# Editing a nanobody against a Chryseobacterium transposase domain

The target was a Chryseobacterium protein containing an IS111A/IS1328/IS1533 transposase N-terminal domain, and the sequence used may cover only one domain. The site spanned strands, a helix and adjoining loops, mixing aromatic with polar and charged side chains.

Target sequence: MSKLSKKVIGVDVGAKFLTVSFTDNVNQDQVFNIQNNQRSILSFLKKFPTEDYCLAIEATGNYSSRILHLSLDNGFESSLINCMSVNIFQG

Starting nanobody (VHH), the binder: QVQLVESGGGLVQAGGSLRLSCTASGYTFDLIIMAWYRQAPGKERELVAAIVGPSLLNYADSVKGRFTISRDNTKNTVSLQMDSLKPEDTAVYYCNADMIEGGILSENEFWGQGTQVTVSS

Predicted structure:
């Protein structure tokens, strides 16, 4: 039996920090920051089952490539969510 | 500084059970994610189970239905009940924890010294 849907790990990308959010297996929301570096990202990602979670990464700048590539290399379905209105306003 | 101390390993026949325990000492920080990993000779260390707060996060496929992770936050203890053990479960089992410091999940992973589990056929 294949899974019909996955829970989403939301990622809001900053230069130094990623804000990660997800709903756990008792439907409680978890939100915290991790550092935007390879060690912290891999340590975080390895604790999640790729069958049950996918990543939605909000790309508001140039800093999303690390989390995107690391998650894909580690078997996650990962999508960039590009906020066009944020980019247009120039912050 | 946080130190993690594992206990409960040993030698058991296939089909048997063991319960591993890991207690954090020096606890002045919120330990947010706790996990068990294992490493068999010649293999890479692999996740066995993880828990965030009171909630299960993950089991490795090879242990689903046989192993149960649980956590007692009042004692900063995480346990792994291992039932229906197979020779393939033979490994050193390591306790692992991550904590929040200033709103940030710590880059420093905390590891115990490991406890040997040996399952004989």
């Amino acid at each position: 039996m294949s899974k019909l849907s996955k829970k989403v790990i939301g990622v809001d990308v900053g230069a130094k920090f990623l804000t990660v959010s997800f709903t756990d297996n008792v439907n409680q929301d978890q939100v915290f920051n991790i550092q935007n570096n390879q060690r912290s990202i891999l340590s975080f990602l390895k604790k999640f089952p790729t069958e049950d979670y996918c990543l939605a990464i909000e790309a508001t700048g140039n800093y999303s490539s690390r989390i995107l590539h690391l998650s894909l290399d580690n078997g996650f379905e990962s999508s960039l969510i590009n906020c066009m209105s944020v980019n247009i306003f120039q912050g | 500084q946080v130190q993690l101390v594992e206990s409960g390993g040993g030698l058991v026949q296939a089909g048997g059970s063991l319960r591993l325990s890991c207690t954090a000492s020096g606890y002045t920080f919120d330990l947010i994610i706790m996990a068990w990993y294992r490493q068999a000779p010649g293999k890479e260390r692999e996740l066995v189970a993880a828990i965030v707060g009171p909630s299960l996060l993950n089991y490795a496929d090879s242990v689903k239905g046989r192993f149960t992770i649980s956590r007692d936050n009042t004692k900063n203890t995480v346990s792994l009940q291992m039932d229906s053990l197979k020779p393939e479960d033979t490994a050193v089992y390591y306790c692992n924890a991550d904590m929040i410091e200033g709103g940030i999940l710590s880059e420093n992973e905390f590891w115990g010294q490991g406890t040997q589990v040996t399952v004989s056929s």

Residues are numbered sequentially along each chain, without an antibody numbering scheme. All structures and binding outcomes were computed from models of the interface, and none was measured. Each step edited the template, the best design so far, and was compared with it.

## Step 1. L105I

L105I, in CDR3, was predicted to bind worse. The binder's Leu105 had packed against target Phe32 and Ile34 and shared a backbone hydrogen bond with target Asn33. The variant could not be placed reliably. Isoleucine branches closer to the backbone, which may have spoiled this fit.

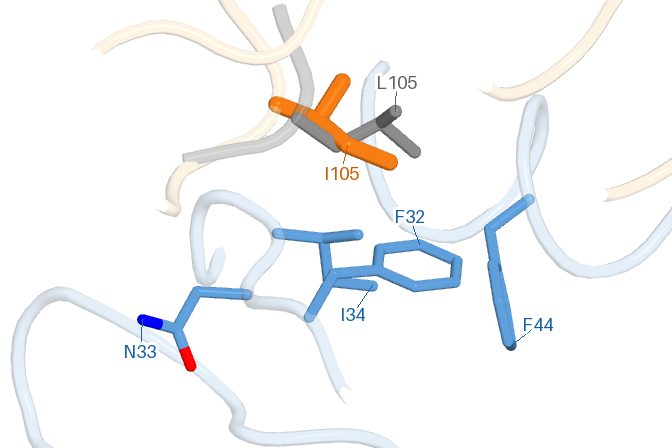
L105I near target Phe32, Asn33, Ile34 and Phe44, with the old side chain gray, the new one orange and target residues blue. In every panel, a dashed line is a polar contact in that particular model; a bond that most other predictions lack is treated as absent in the text.

## Step 2. N58Q

With N58Q, computed binding went down sharply. Asn58, in CDR2, had hydrogen-bonded to the backbone of target Lys47 while resting against Lys47, Phe48 and Pro49. Glutamine carries the same amide one carbon farther out, perhaps too far for that bond, although no dependable model was available to show it.

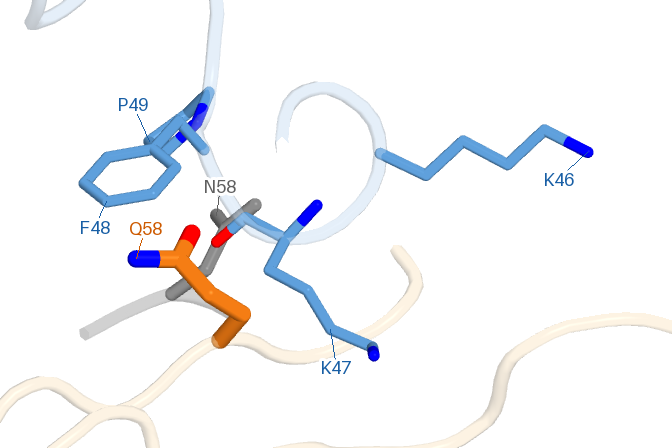
N58Q beside target Lys46, Lys47, Phe48 and Pro49.

## Step 3. G53L+D98E

The predicted effect of G53L+D98E was negative. Gly53 in CDR2 had made no lasting target contact, whereas Asp98 in CDR3 had formed a salt bridge with target Lys47. Glutamate keeps the charge but lengthens its reach, and leucine adds bulk. The variant's placement was uncertain, and either edit could have been responsible.

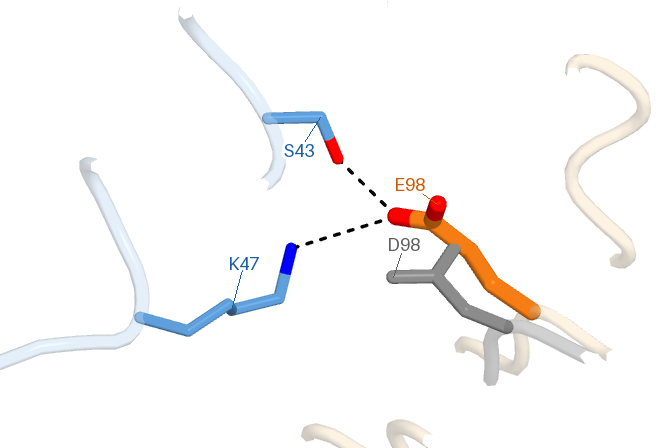
D98E beside target Ser43 and Lys47.

## Step 4. V52I+E107F

V52I+E107F left computed binding essentially unchanged, and the template was kept. In CDR2, Val52 had touched target Phe22 and Gln30, while Ile52 lay against Lys47 and Phe48. In CDR3, Glu107 had hydrogen-bonded to target Asn37 and, through the backbone, Arg39; Phe107 instead packed on Ile34, Ser43, Phe44 and Lys47.

Elsewhere, binder Tyr37, Ser55 and Leu56 gained contacts, and Leu105 left target Ile34. New packing may have roughly balanced the lost interactions.

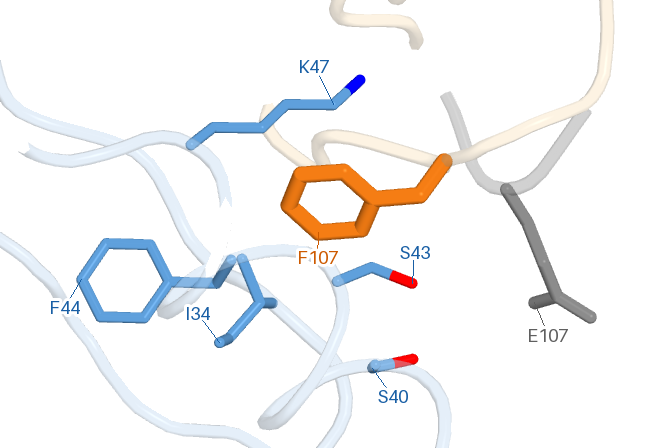
E107F among target Ile34, Ser40, Ser43, Phe44 and Lys47, with the old binder superposed on the new pose.

## Step 5. N58F

N58F was predicted to bind much worse and yielded no trustworthy complex. A phenyl ring cannot replace the hydrogen bond from binder Asn58 to the target's Lys47 backbone, and it may also have been too large for the space beside target Phe48 and Pro49.

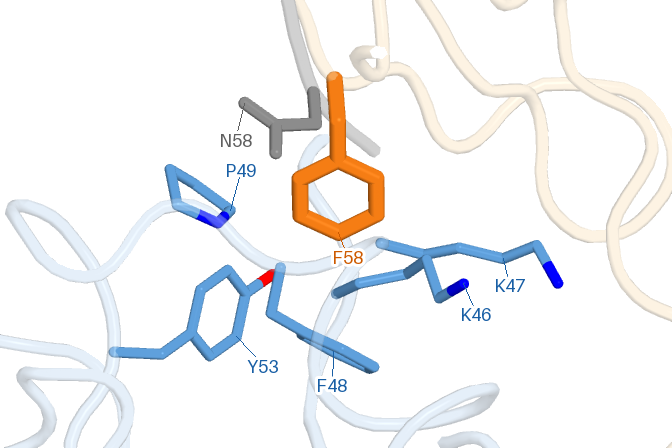
N58F near target Lys47, Phe48, Pro49 and Tyr53, with the variant superposed on the earlier design's pose.

## Step 6. V52I+L57Q+D98Y

Computed binding went down with V52I+L57Q+D98Y, and the binding position became uncertain. The edits enlarged binder Val52 beside target Phe22 and Gln30, put a polar group where Leu57 had touched target Phe48, and removed the charge that Asp98 had paired with target Lys47. The missing salt bridge was one plausible cause, but no edit was isolated.

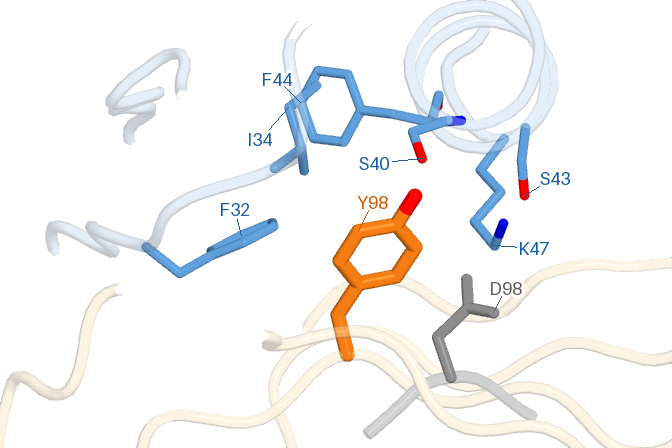
D98Y near target Phe32, Ser43, Phe44 and Lys47.

## Step 7. G103L+E109A

G103L+E109A, both in CDR3, had a negative predicted effect and gave no reliable arrangement. Binder Gly103 had shared a backbone hydrogen bond with target Asn33, and Glu109 had only grazed target Arg39, Ser43 and Lys46. Leucine may have restricted the loop's shape, or alanine may have removed a useful attraction to the basic helix.

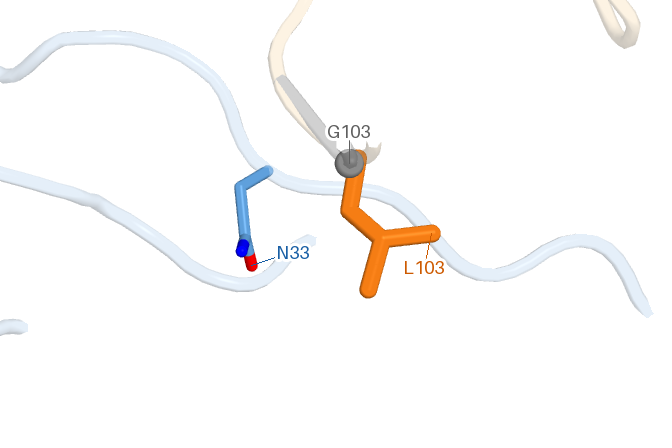
G103L beside target Asn33.

## Step 8. N58P

N58P was predicted to bind worse, with the complex again unresolved. Proline constrains the backbone and offers no donor to replace the binder's hydrogen bond to target Lys47. Its failure, like those of glutamine and phenylalanine, suggested that both the length and the polar tip of asparagine mattered.

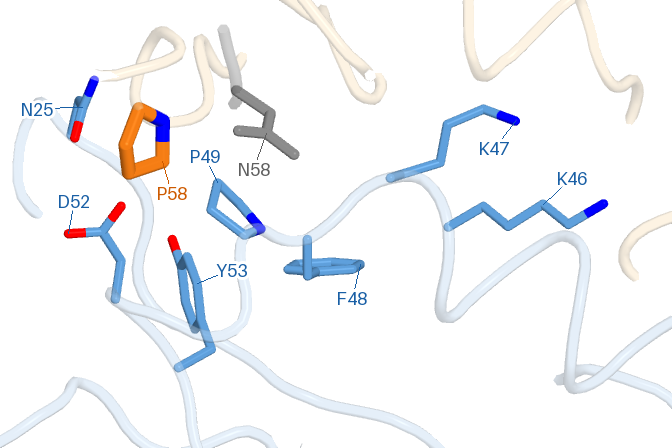
N58P near target Lys47, Phe48, Pro49 and Tyr53.

## Step 9. I33N+L57S+N58D

The predicted effect of I33N+L57S+N58D was strongly negative. Polar residues replaced the binder's CDR1 Ile33, which had packed on target Lys47, and Leu57, which had packed on target Phe48. Aspartate at 58 matches asparagine in size but normally cannot donate a hydrogen bond to a backbone carbonyl. No credible pose emerged, and the loss could not be divided among the edits.

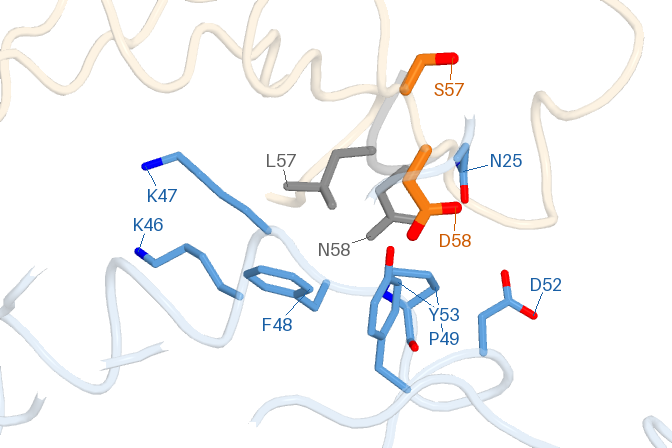
N58D and L57S near target Asn25, Lys47, Phe48 and Pro49, with the variant superposed on the earlier design's pose.

## Step 10. M34L

Computed binding went up with M34L, which became the template. Neither methionine nor leucine at this CDR1 position made a persistent target contact. Elsewhere, binder Ile33 gained packing on target Phe32, Val52 on Phe48 and Pro54 on Gln30, while Ile100 lost Phe32. The benefit was presumably indirect, perhaps through a repositioning of the loops.

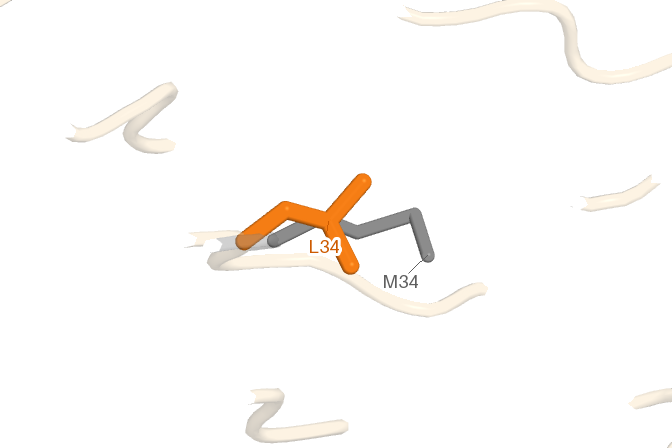
M34L, with no target residue close enough to be drawn.

## Step 11. V52I

V52I alone was predicted to bind better and was carried forward. In the current template, Val52 lay against target Phe22, Phe32 and Phe48. Isoleucine kept these neighbors and also reached target Lys47, so its extra carbon probably filled the hydrophobic patch more fully. In steps 4 and 6, the accompanying edits or the absence of M34L may have hidden this benefit.

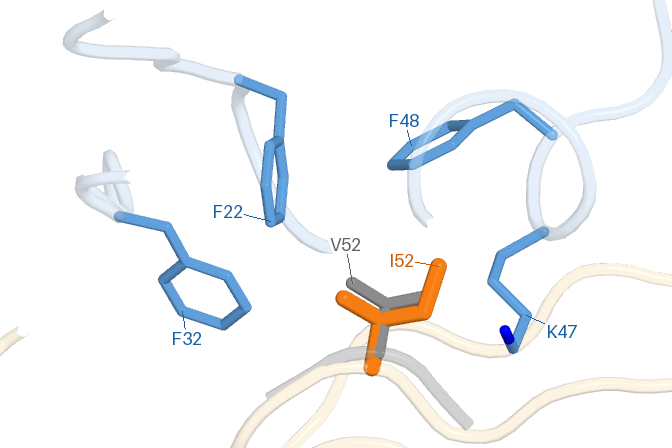
V52I among target Phe22, Phe32, Lys47 and Phe48.

## Step 12. I32N

I32N made no appreciable difference to predicted binding and was not adopted. The binder's CDR1 Ile32 had packed on target Phe32, whereas asparagine found no regular partner. Binder Glu109 also lost a salt bridge with target Lys47. New packing, by binder Ile100 on Phe32 and Ala50 on Lys47, may have compensated.

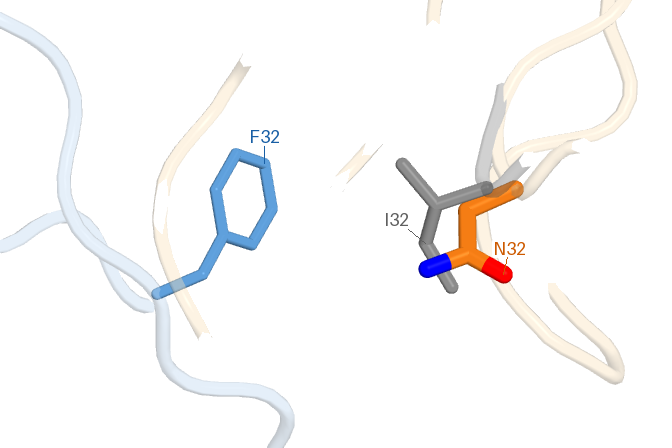
I32N beside target Phe32.

## Step 13. A35Y+I52L+D98F

A35Y+I52L+D98F was predicted to bind far worse. Binder Ala35 in CDR1 and Ile52 had both packed on target Lys47, and Asp98 had formed a salt bridge with it. Two new rings may have crowded the lysine while removing that charge partner, and leucine may have fitted the nearby target phenylalanines differently. Without a convincing model, these explanations could not be separated.

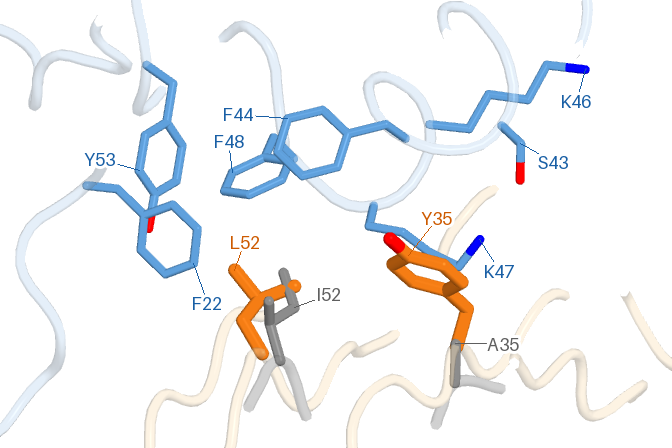
I52L and A35Y near target Phe22, Phe44, Lys47 and Phe48, with the variant superposed on the earlier design's pose.

## Step 14. L57T+I104V

The predicted effect of L57T+I104V was positive, and both edits entered the template. Leu57 had made a backbone hydrogen bond to target Asn25; Thr57 also bonded to Asn25, with a hydroxyl suited to that polar neighbor. In CDR3, Val104 retained the packing of Ile104 on target Phe17 and Asn33 and added Ile34, possibly because a smaller side chain let the loop settle closer. Binder Glu107 lost its backbone bond to target Arg39. Neither edit could be credited alone.

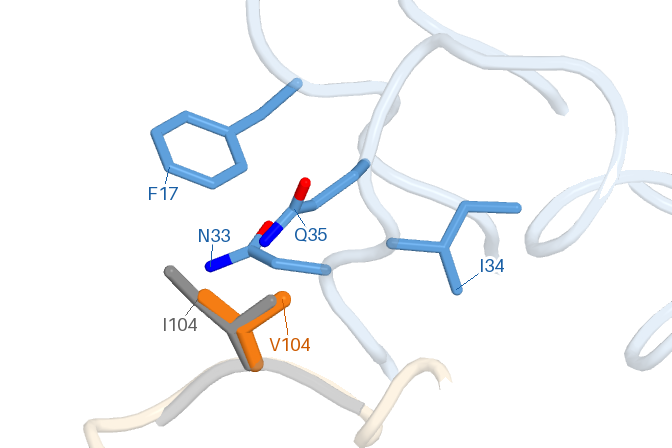
I104V beside target Phe17, Asn33, Ile34 and Gln35.

## Step 15. I32D

With I32D, computed binding went down. Aspartate gave up the packing of binder Ile32 on target Phe32, and binder Glu107 lost a hydrogen bond to target Gln35. Binder Ile33, Ala50 and Asp98 gained contacts with target Phe44, Lys47 and Ser43, respectively. Since asparagine had lost the same Phe32 packing without penalty, the charge may have mattered, although the contacts did not show how.

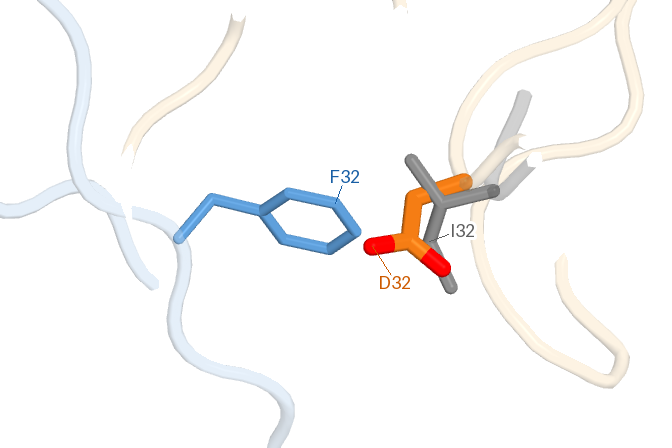
I32D beside target Phe32.

## Step 16. L56Y

L56Y, in CDR2, was predicted to bind much worse. Leu56 had packed on target Phe22 and Asp24. Tyrosine kept both, reached target Phe48 and Tyr53, and hydrogen-bonded to the target's Lys47 backbone, while binder Ala50, Thr57 and Asp98 also gained contacts.

However, binder Asn58 lost a hydrogen bond to target Tyr53, Ser55 lost its backbone bond to target Asn25, and framework Tyr37 left target Lys46. The ring may have displaced better interactions, though the contacts alone did not explain so large a drop.

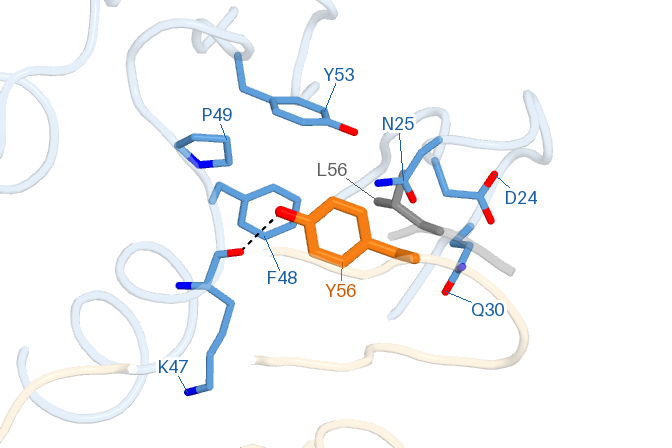
L56Y among target Asp24, Asn25, Lys47, Phe48 and Tyr53.

## Step 17. I32D+G53L+P54R

Computed binding went up with I32D+G53L+P54R, and all three edits were kept. Binder Gly53 had only brushed target Phe32, but Leu53 packed on both Phe32 and Gln30. Asp32 and Arg54 had no stable target partners, giving up the contacts of Ile32 with Phe32 and Pro54 with Gln30.

Binder Ser55 gained packing on target Asp24 and a backbone-to-backbone bond with Asn25. Binder Ile100 returned to target Phe32, which Ile33 and Ile52 left, and Ile52 also left Lys47. Because I32D alone had been unfavorable, the CDR2 pair probably supplied the gain. Leu53 offered the clearest explanation, but it was never tested alone and had belonged to an unfavorable pair in step 3.

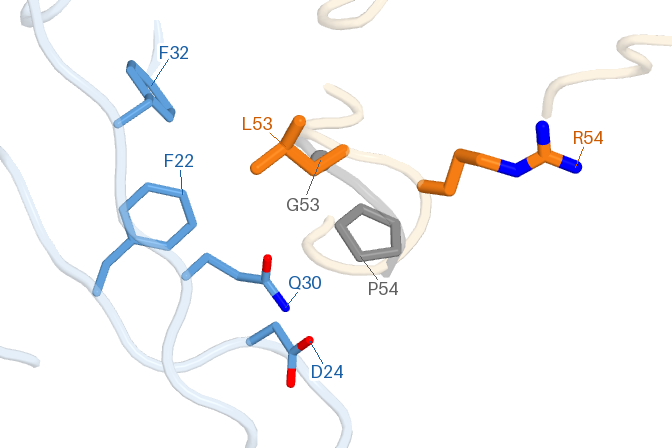
G53L and P54R near target Phe22, Asp24, Gln30 and Phe32.

## The resulting design

The best design carried I32D+M34L+V52I+G53L+P54R+L57T+I104V. It was predicted to bind far better than the starting nanobody, and its interface was modeled with confidence.

Final sequence: QVQLVESGGGLVQAGGSLRLSCTASGYTFDLDILAWYRQAPGKERELVAAIILRSLTNYADSVKGRFTISRDNTKNTVSLQMDSLKPEDTAVYYCNADMIEGGVLSENEFWGQGTQVTVSS

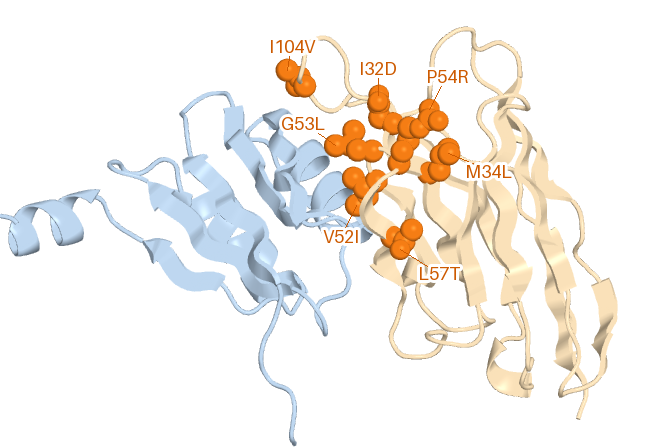
The whole final complex, with the target pale blue, the binder pale orange and side chains that differ from the start as orange spheres.

## What the predictions favored at this site

The predictions favored medium-sized aliphatic side chains against the target's phenylalanines. In CDR2, Ile52 covered Phe22 and Phe48, Leu53 met Phe32, and Leu56 met Phe22. In CDR3, Ile100 and Leu105 packed on Phe32, and Val104 on Phe17. Leucine was also preferred to methionine at binder position 34, away from direct contact.

Polar contacts bordered this packing. Binder Asn58 was the most clearly supported, its short amide bonding to the target's Lys47 backbone and to Tyr53. The small hydroxyl-bearing Ser55 and Thr57 suited target Asp24 and Asn25, and the backbones of binder Gly103 and Leu105 paired with target Asn33. Target Lys47 took packing from binder Ile33 and framework Leu47, a hydrogen bond from Asn96 and a salt bridge from Glu109. The salt bridge from binder Asp98 was not among the final contacts, but every combination that replaced this residue lowered predicted binding.

The results argued against replacing binder Asn58, or introducing isoleucine at 105, tyrosine at 56 or aspartate at 32 on its own. Crowding target Lys47 with aromatic rings was also suspect. Overall, the predictions favored modest changes in size that preserved the surrounding hydrogen bonds, and additional contacts did not by themselves mean better computed binding.